Scientist: The target is the CI repressor of phage 186 and others, from Enterobacterales, possibly a single domain of it.

Target sequence: MEWLVTGAGRKFDDGQLDIFKIPKKKLIDGQLFDANYLMFDKAFFLPSQPQMKEPQVILDGEIQYIADCKFAEVYDGKWLVDIEGKISIRDLTRIPIRRVRVSGVGMAFDCELDDIKVLARIVMTCS

Starting nanobody, numbered sequentially: EVQLVESGGGLVQAGGSLRLSCVASGISSGLPTMAWYRQPPGNERDWVATIMTRSTNYADSVKGRFTVSRDNAKNTLYLQMNSLEPEDTATYYCWDNFNDIWGQGTLVTVSS

Structure prediction before any mutation:
Amino acid sequence: MEWLVTGAGRKFDDGQLDIFKIPKKKLIDGQLFDANYLMFDKAFFLPSQPQMKEPQVILDGEIQYIADCKFAEVYDGKWLVDIEGKISIRDLTRIPIRRVRVSGVGMAFDCELDDIKVLARIVMTCS
Amino acid sequence: EVQLVESGGGLVQAGGSLRLSCVASGISSGLPTMAWYRQPPGNERDWVATIMTRSTNYADSVKGRFTVSRDNAKNTLYLQMNSLEPEDTATYYCWDNFNDIWGQGTLVTVSS
Repeated sequence: MEWLVTGAGRKFDDGQLDIFKIPKKKLIDGQLFDANYLMFDKAFFLPSQPQMKEPQVILDGEIQYIADCKFAEVYDGKWLVDIEGKISIRDLTRIPIRRVRVSGVGMAFDCELDDIKVLARIVMTCS
Repeated sequence: EVQLVESGGGLVQAGGSLRLSCVASGISSGLPTMAWYRQPPGNERDWVATIMTRSTNYADSVKGRFTVSRDNAKNTLYLQMNSLEPEDTATYYCWDNFNDIWGQGTLVTVSS
């Protein structure tokens, strides 16, 4: 069997080495619910992107986001955040002395970074 | 459905004070993160203040003069405005951050 498939008489399972199995969650009314997994070829991600440590797919309406739940610091960008028990995807802009501007839902507002719980970094938007 | 109703606006002389109220309904548990915005005549809405469980944050233009507070038992958000200036003239709106819901606004006019 292996000989006929490859012509070299060897077994290869390169597909398993090149596949990410990434858990998926649905974001509904500020809450996350477990969903299926998505299977990604590792080549789907750009070589210049940092290696993700704890990837997740977040479905928010009709938009799918790829997020990493492991990150070292919060910087300007798109993040999954928990604001007072409501989870949403927001743009964060750092402001001096541990503050942040929160936008992406309605109008922007400023708060202290410690007033929100940052859950994951949004690496990619897939629509 | 969340509904927000502002009140307490009116005409006041410079240096005076007003307290605005925002009553929220349709909230199943506590008030979410809430904010005040204002829209001066002919201009866009500007952020004024945000109240969260552990903190309040203010625009630089109102720090030390305005205080936001809330009464969770009444689902009511307050904006105490002191040392009012003519530049504070605007329609004031409360806003529910999560649901992106606005009240109808209450007009504050500060005369010199």

All structures and binding outcomes here come from computation, not from experiment.

What do the replacements N97->Y and F98->Y in the binder's CDR3 do?

Colleague: Together they are predicted to be very helpful, and this variant becomes the working design. N97 hydrogen-bonds to target R90 and rests on F109. Y97 gives up that bond but lies against I83, K86 and F109, probably because a broad ring suits their nonpolar parts. Y98 loses contact with target G30, stays beside K86 and bonds to it through its backbone. The credit cannot be divided.

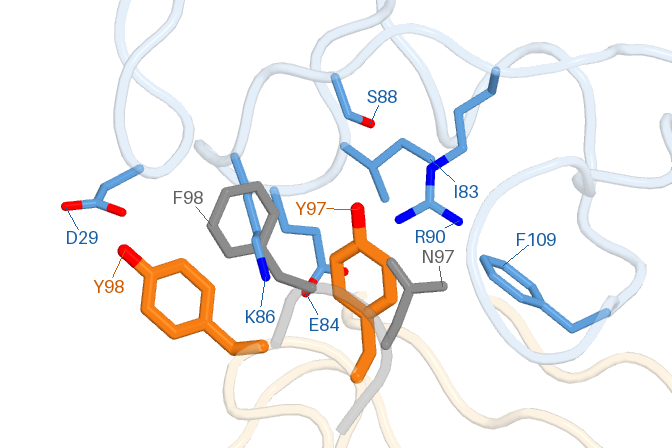
N97->Y and F98->Y near target I83, K86, R90 and F109, with old side chains gray, new ones orange and target residues blue. The close-ups each come from a single predicted structure, whose polar contacts are dashed; only those that persist from model to model count as bonds in the text.

Scientist: What about Y58->W in CDR2 with Y97->R?

Colleague: That is predicted to be very harmful, with no reliable bound arrangement. Y58 only grazes target R99, whereas Y97 covers I83, K86 and F109, so losing that ring is the likelier cause.

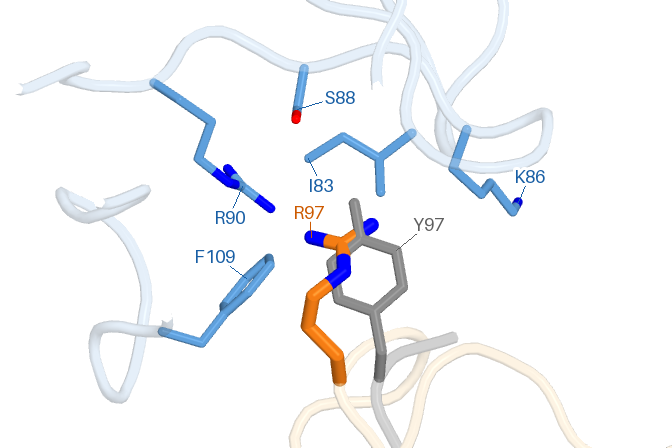
Y97->R near target I83, K86, R90 and F109.

Scientist: And T33->P in CDR1 with T50->I in CDR2?

Colleague: This pair is predicted to be helpful and enters the working design. T50 hardly reaches target F109 and D110, while I50 settles against F109, a natural partner for a hydrocarbon side chain. P33 touches target E84 but loses threonine's hydrogen bonds to it. The new packing may outweigh that loss.

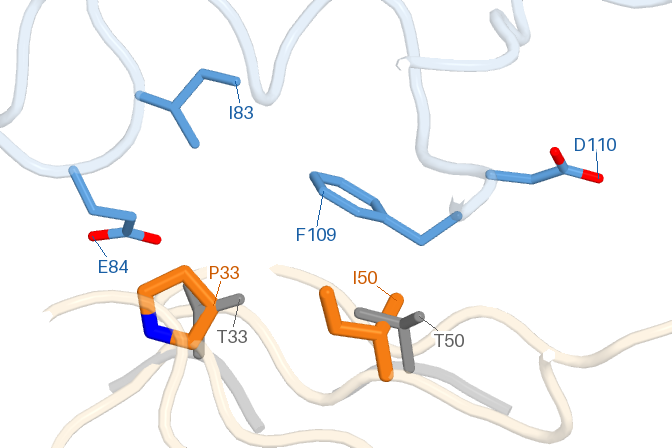
T33->P and T50->I near target I83, E84, F109 and D110.

Scientist: Suppose Y97->R comes with Y98->F.

Colleague: The variant is predicted to be severely harmful, and its placement on the target is uncertain. Phenylalanine could in principle keep Y98's packing and backbone bond with target K86, so suspicion falls more on R97.

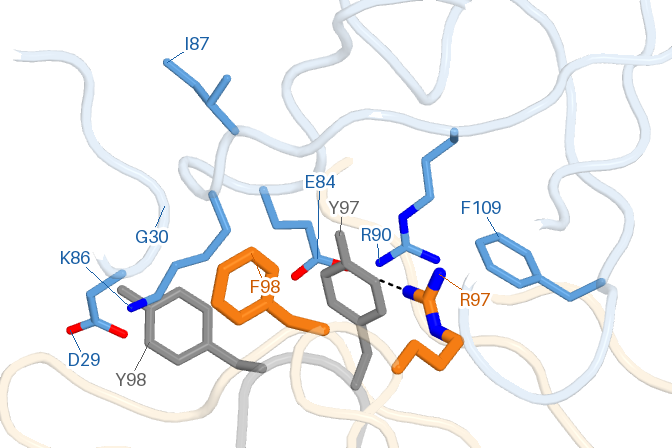
Y97->R and Y98->F near target E84, K86, R90 and F109.

Scientist: How about P33->T, restoring threonine, with S55->R in CDR2?

Colleague: These are predicted to be helpful, and both join the working design. T33 recovers a hydrogen bond to target E84. S55 touches target E112 and hydrogen-bonds to D115, whereas R55 lies along both and forms salt bridges with D114 and D115. Binder R54 also pairs with D114 now, and N57 bonds to D115. Positive charge appears to suit this acidic patch, though T33 may share the credit.

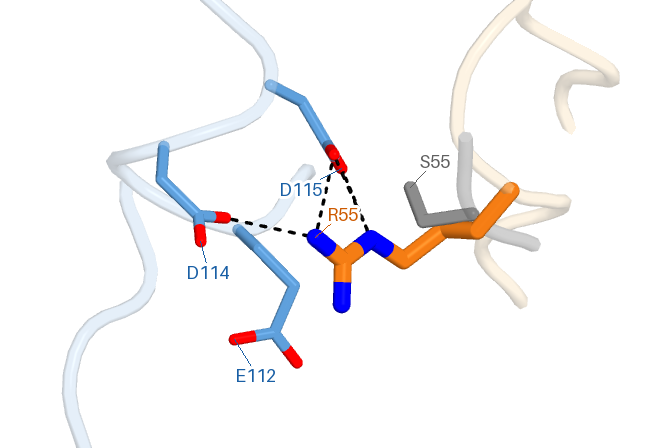
S55->R near target E112, D114 and D115.

Scientist: What happens with R54->K and N57->F, both in CDR2?

Colleague: They are predicted to be harmless but bring no real gain, so neither is kept. F57 trades a hydrogen bond to target D115 for broad contact with R99, D110, C111, E112 and D115. Meanwhile, binder positions 54 and 55 both lose their salt bridges to target D114. The gains and losses may cancel.

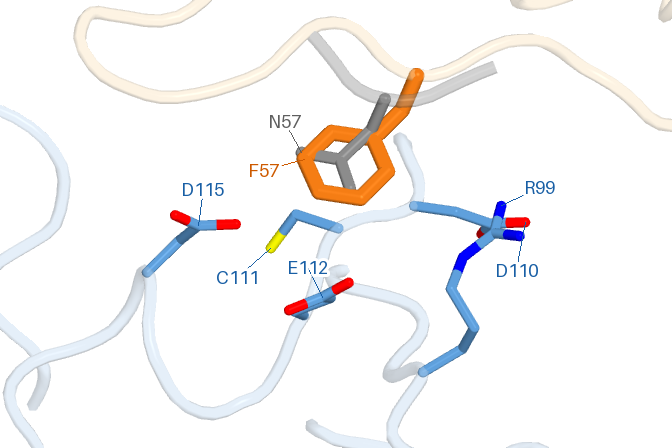
N57->F near target R99, D110, C111, E112 and D115.

Scientist: And R55->Q with Y97->D?

Colleague: A very harmful combination, by prediction, with no dependable model of the complex. Neutral glutamine cannot make R55's salt bridges. Aspartate is probably too short and polar to replace Y97, which in the working design leans on target I83 and K86 and hydrogen-bonds to the I83 backbone.

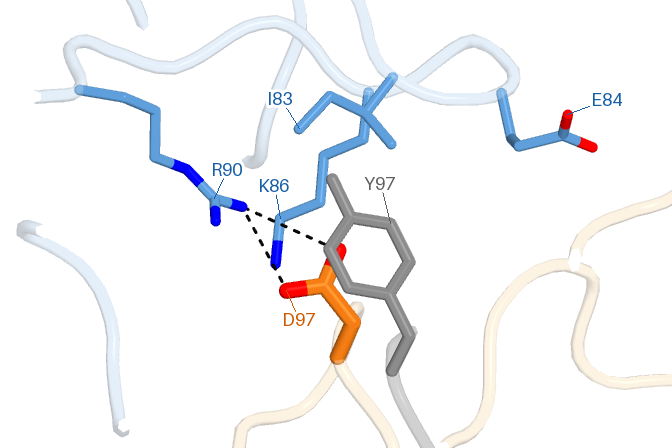
Y97->D near target I83, E84, K86 and R90.

Scientist: What if T53->G in CDR2 accompanies Y97->R?

Colleague: That is predicted to be highly harmful, and no convincing binding position emerges. T53 holds target E84 through both backbone and side chain. Glycine lacks the hydroxyl and may loosen the loop, but the other variants carrying R97 fare badly too, so its own cost is unclear.

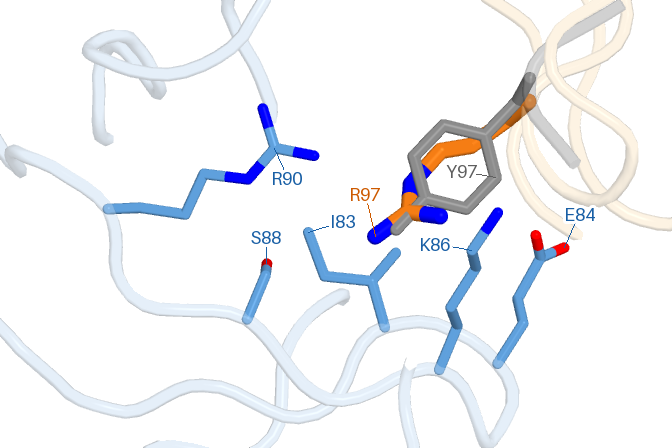
Y97->R near target I83, E84, K86 and R90.

Scientist: How does R55->Y with Y97->D fare?

Colleague: It is predicted to be very harmful, without a trustworthy docked structure. Tyrosine offers bulk at 55 but no charge for target D114 and D115. With Y97's ring also gone, either replacement could be responsible.

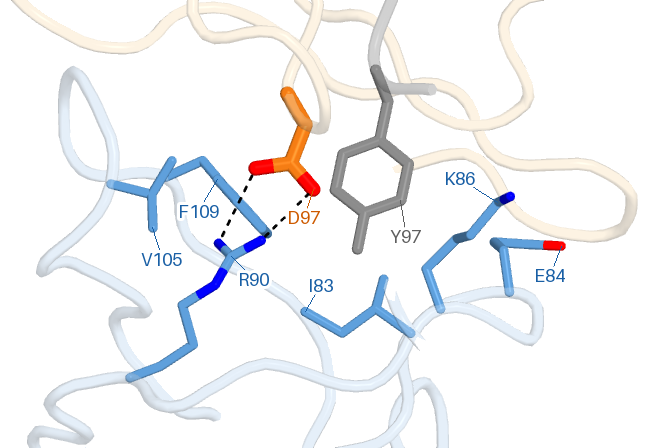
Y97->D near target I83, K86, R90 and F109.

Scientist: Consider T33->D with N57->Q.

Colleague: The pair is predicted to be strongly harmful, and how it would sit is unresolved. Aspartate puts a negative charge where T33 bonds to target E84, which suggests repulsion. The longer glutamine might also disturb N57's fit against target C111 and its bond to D115.

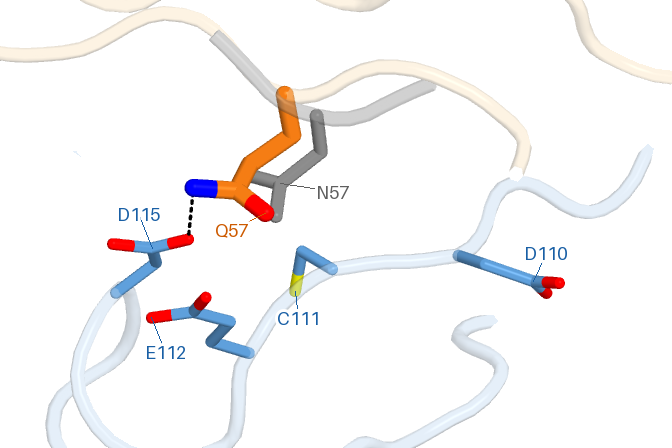
N57->Q near target D110, C111, E112 and D115.

Scientist: What about R55->S, back to serine, with Y97->R?

Colleague: This is predicted to be very harmful. S55 keeps only a hydrogen bond to target D115 and contact with E112, and binder R54 loses its salt bridge too. R97 preserves tyrosine's interactions with target I83, but leaves K86 and brings its positive charge close to R90. Both sites seem to lose electrostatically.

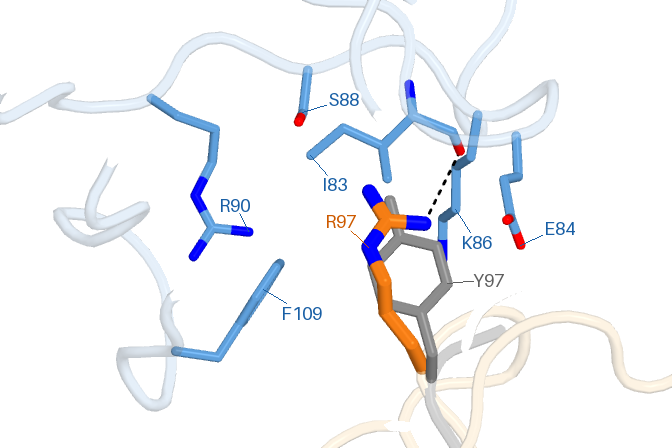
Y97->R near target I83, K86, R90 and F109.

Scientist: And T33->N with Y97->H?

Colleague: Those are predicted to be harmful. N33 still touches target E84, without the hydrogen bond. H97 stays on target I83 but loses the bond to its backbone and the contact with K86, perhaps because the smaller ring reaches less far.

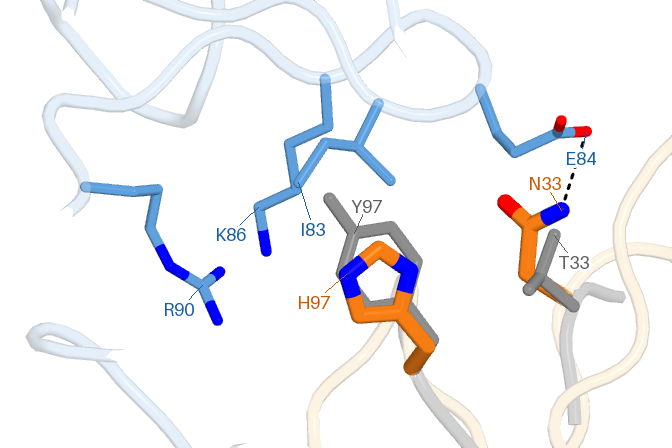
Y97->H and T33->N near target I83, E84, K86 and R90.

Scientist: What do R55->K and Y98->E do?

Colleague: The prediction is that they are harmful. K55 pairs with target E112 instead of D114 and D115, hinting that arginine's broad charged tip matters beyond charge alone. E98 keeps the backbone bond to target K86, so the contacts reveal no cost there, though one remains possible.

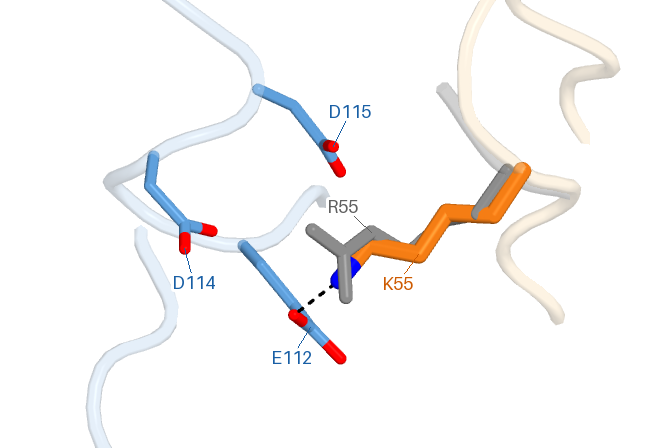
R55->K near target E112, D114 and D115.

Scientist: How about R54->K with Y97->P?

Colleague: That variant is predicted to be very harmful. K54 retains the salt bridge to target D114, which points toward proline as the problem. P97 leaves target I83 and K86, touching F109 and bonding to R90 through its backbone. Binder D60 also loses its salt bridge to target R99.

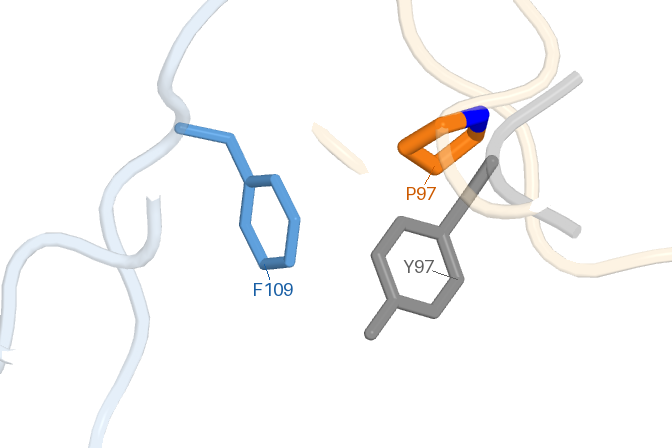
Y97->P near target F109, with the old binder laid onto the new pose.

Scientist: And T53->E with Y97->W?

Colleague: Together they are predicted to be harmful. E53 keeps the backbone bond to target E84 but replaces the side-chain bond with neighbouring negative charges. W97 covers target I83, K86 and F109, yet lacks tyrosine's bond to the I83 backbone. Either change could explain the decline.

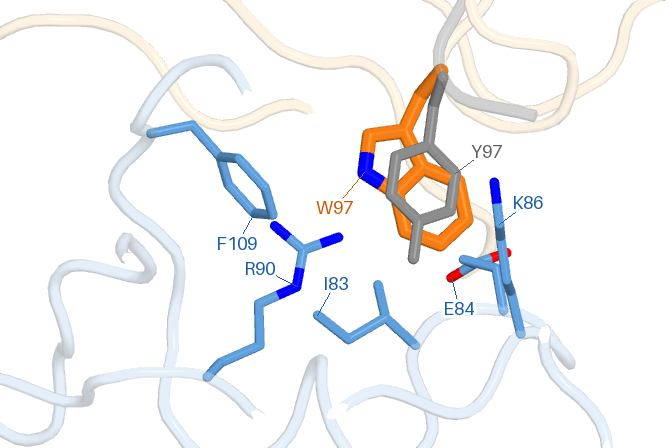
Y97->W near target I83, K86, R90 and F109.

Scientist: What about R54->K with Y97->K?

Colleague: This is predicted to be severely harmful. K54 again pairs with target D114. K97 touches target F109 but abandons I83 and K86 and sits near positively charged R90, while binder T33 loses its bond to E84. Since aspartate and proline variants also fare badly, the missing ring probably matters as well as repulsion.

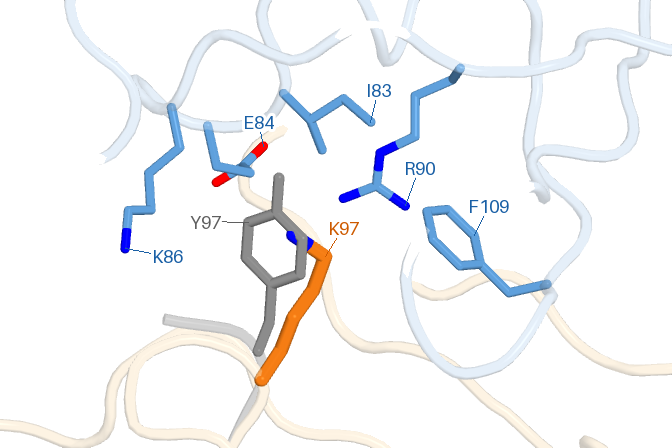
Y97->K near target I83, K86, R90 and F109.

Scientist: Which design is best overall?

Colleague: The working design with T50->I, S55->R, N97->Y and F98->Y. It is predicted to bind far better than the start, with a confidently modelled interface.

Its sequence: EVQLVESGGGLVQAGGSLRLSCVASGISSGLPTMAWYRQPPGNERDWVAIIMTRRTNYADSVKGRFTVSRDNAKNTLYLQMNSLEPEDTATYYCWDYYNDIWGQGTLVTVSS

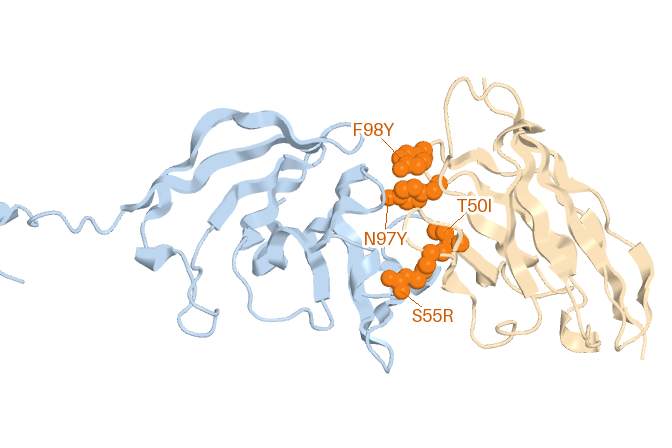
The final complex, with the target pale blue, the binder pale orange and side chains that differ from the start as orange spheres.

Scientist: So what does this target want from a binder?

Colleague: The predictions favor tyrosine at binder 97, lying on target I83 and K86 and bonding to the I83 backbone, with Y98 holding K86 through its own backbone. They favor arginine at 55 for target D114 and D115, supported by a positive residue at 54, and threonines at 33 and 53 to hydrogen-bond with target E84. Nonpolar contact comes from binder I50 and W47 on target F109, and from binder Y37, R45 and W102 on target M107, though those four framework residues are never varied.

The predictions argue against charged residues or proline at 97 and, less strongly, histidine or tryptophan. They also disfavor acidic side chains facing target E84 and giving up R55. Because the replacements all come in pairs, each single-position preference remains an inference.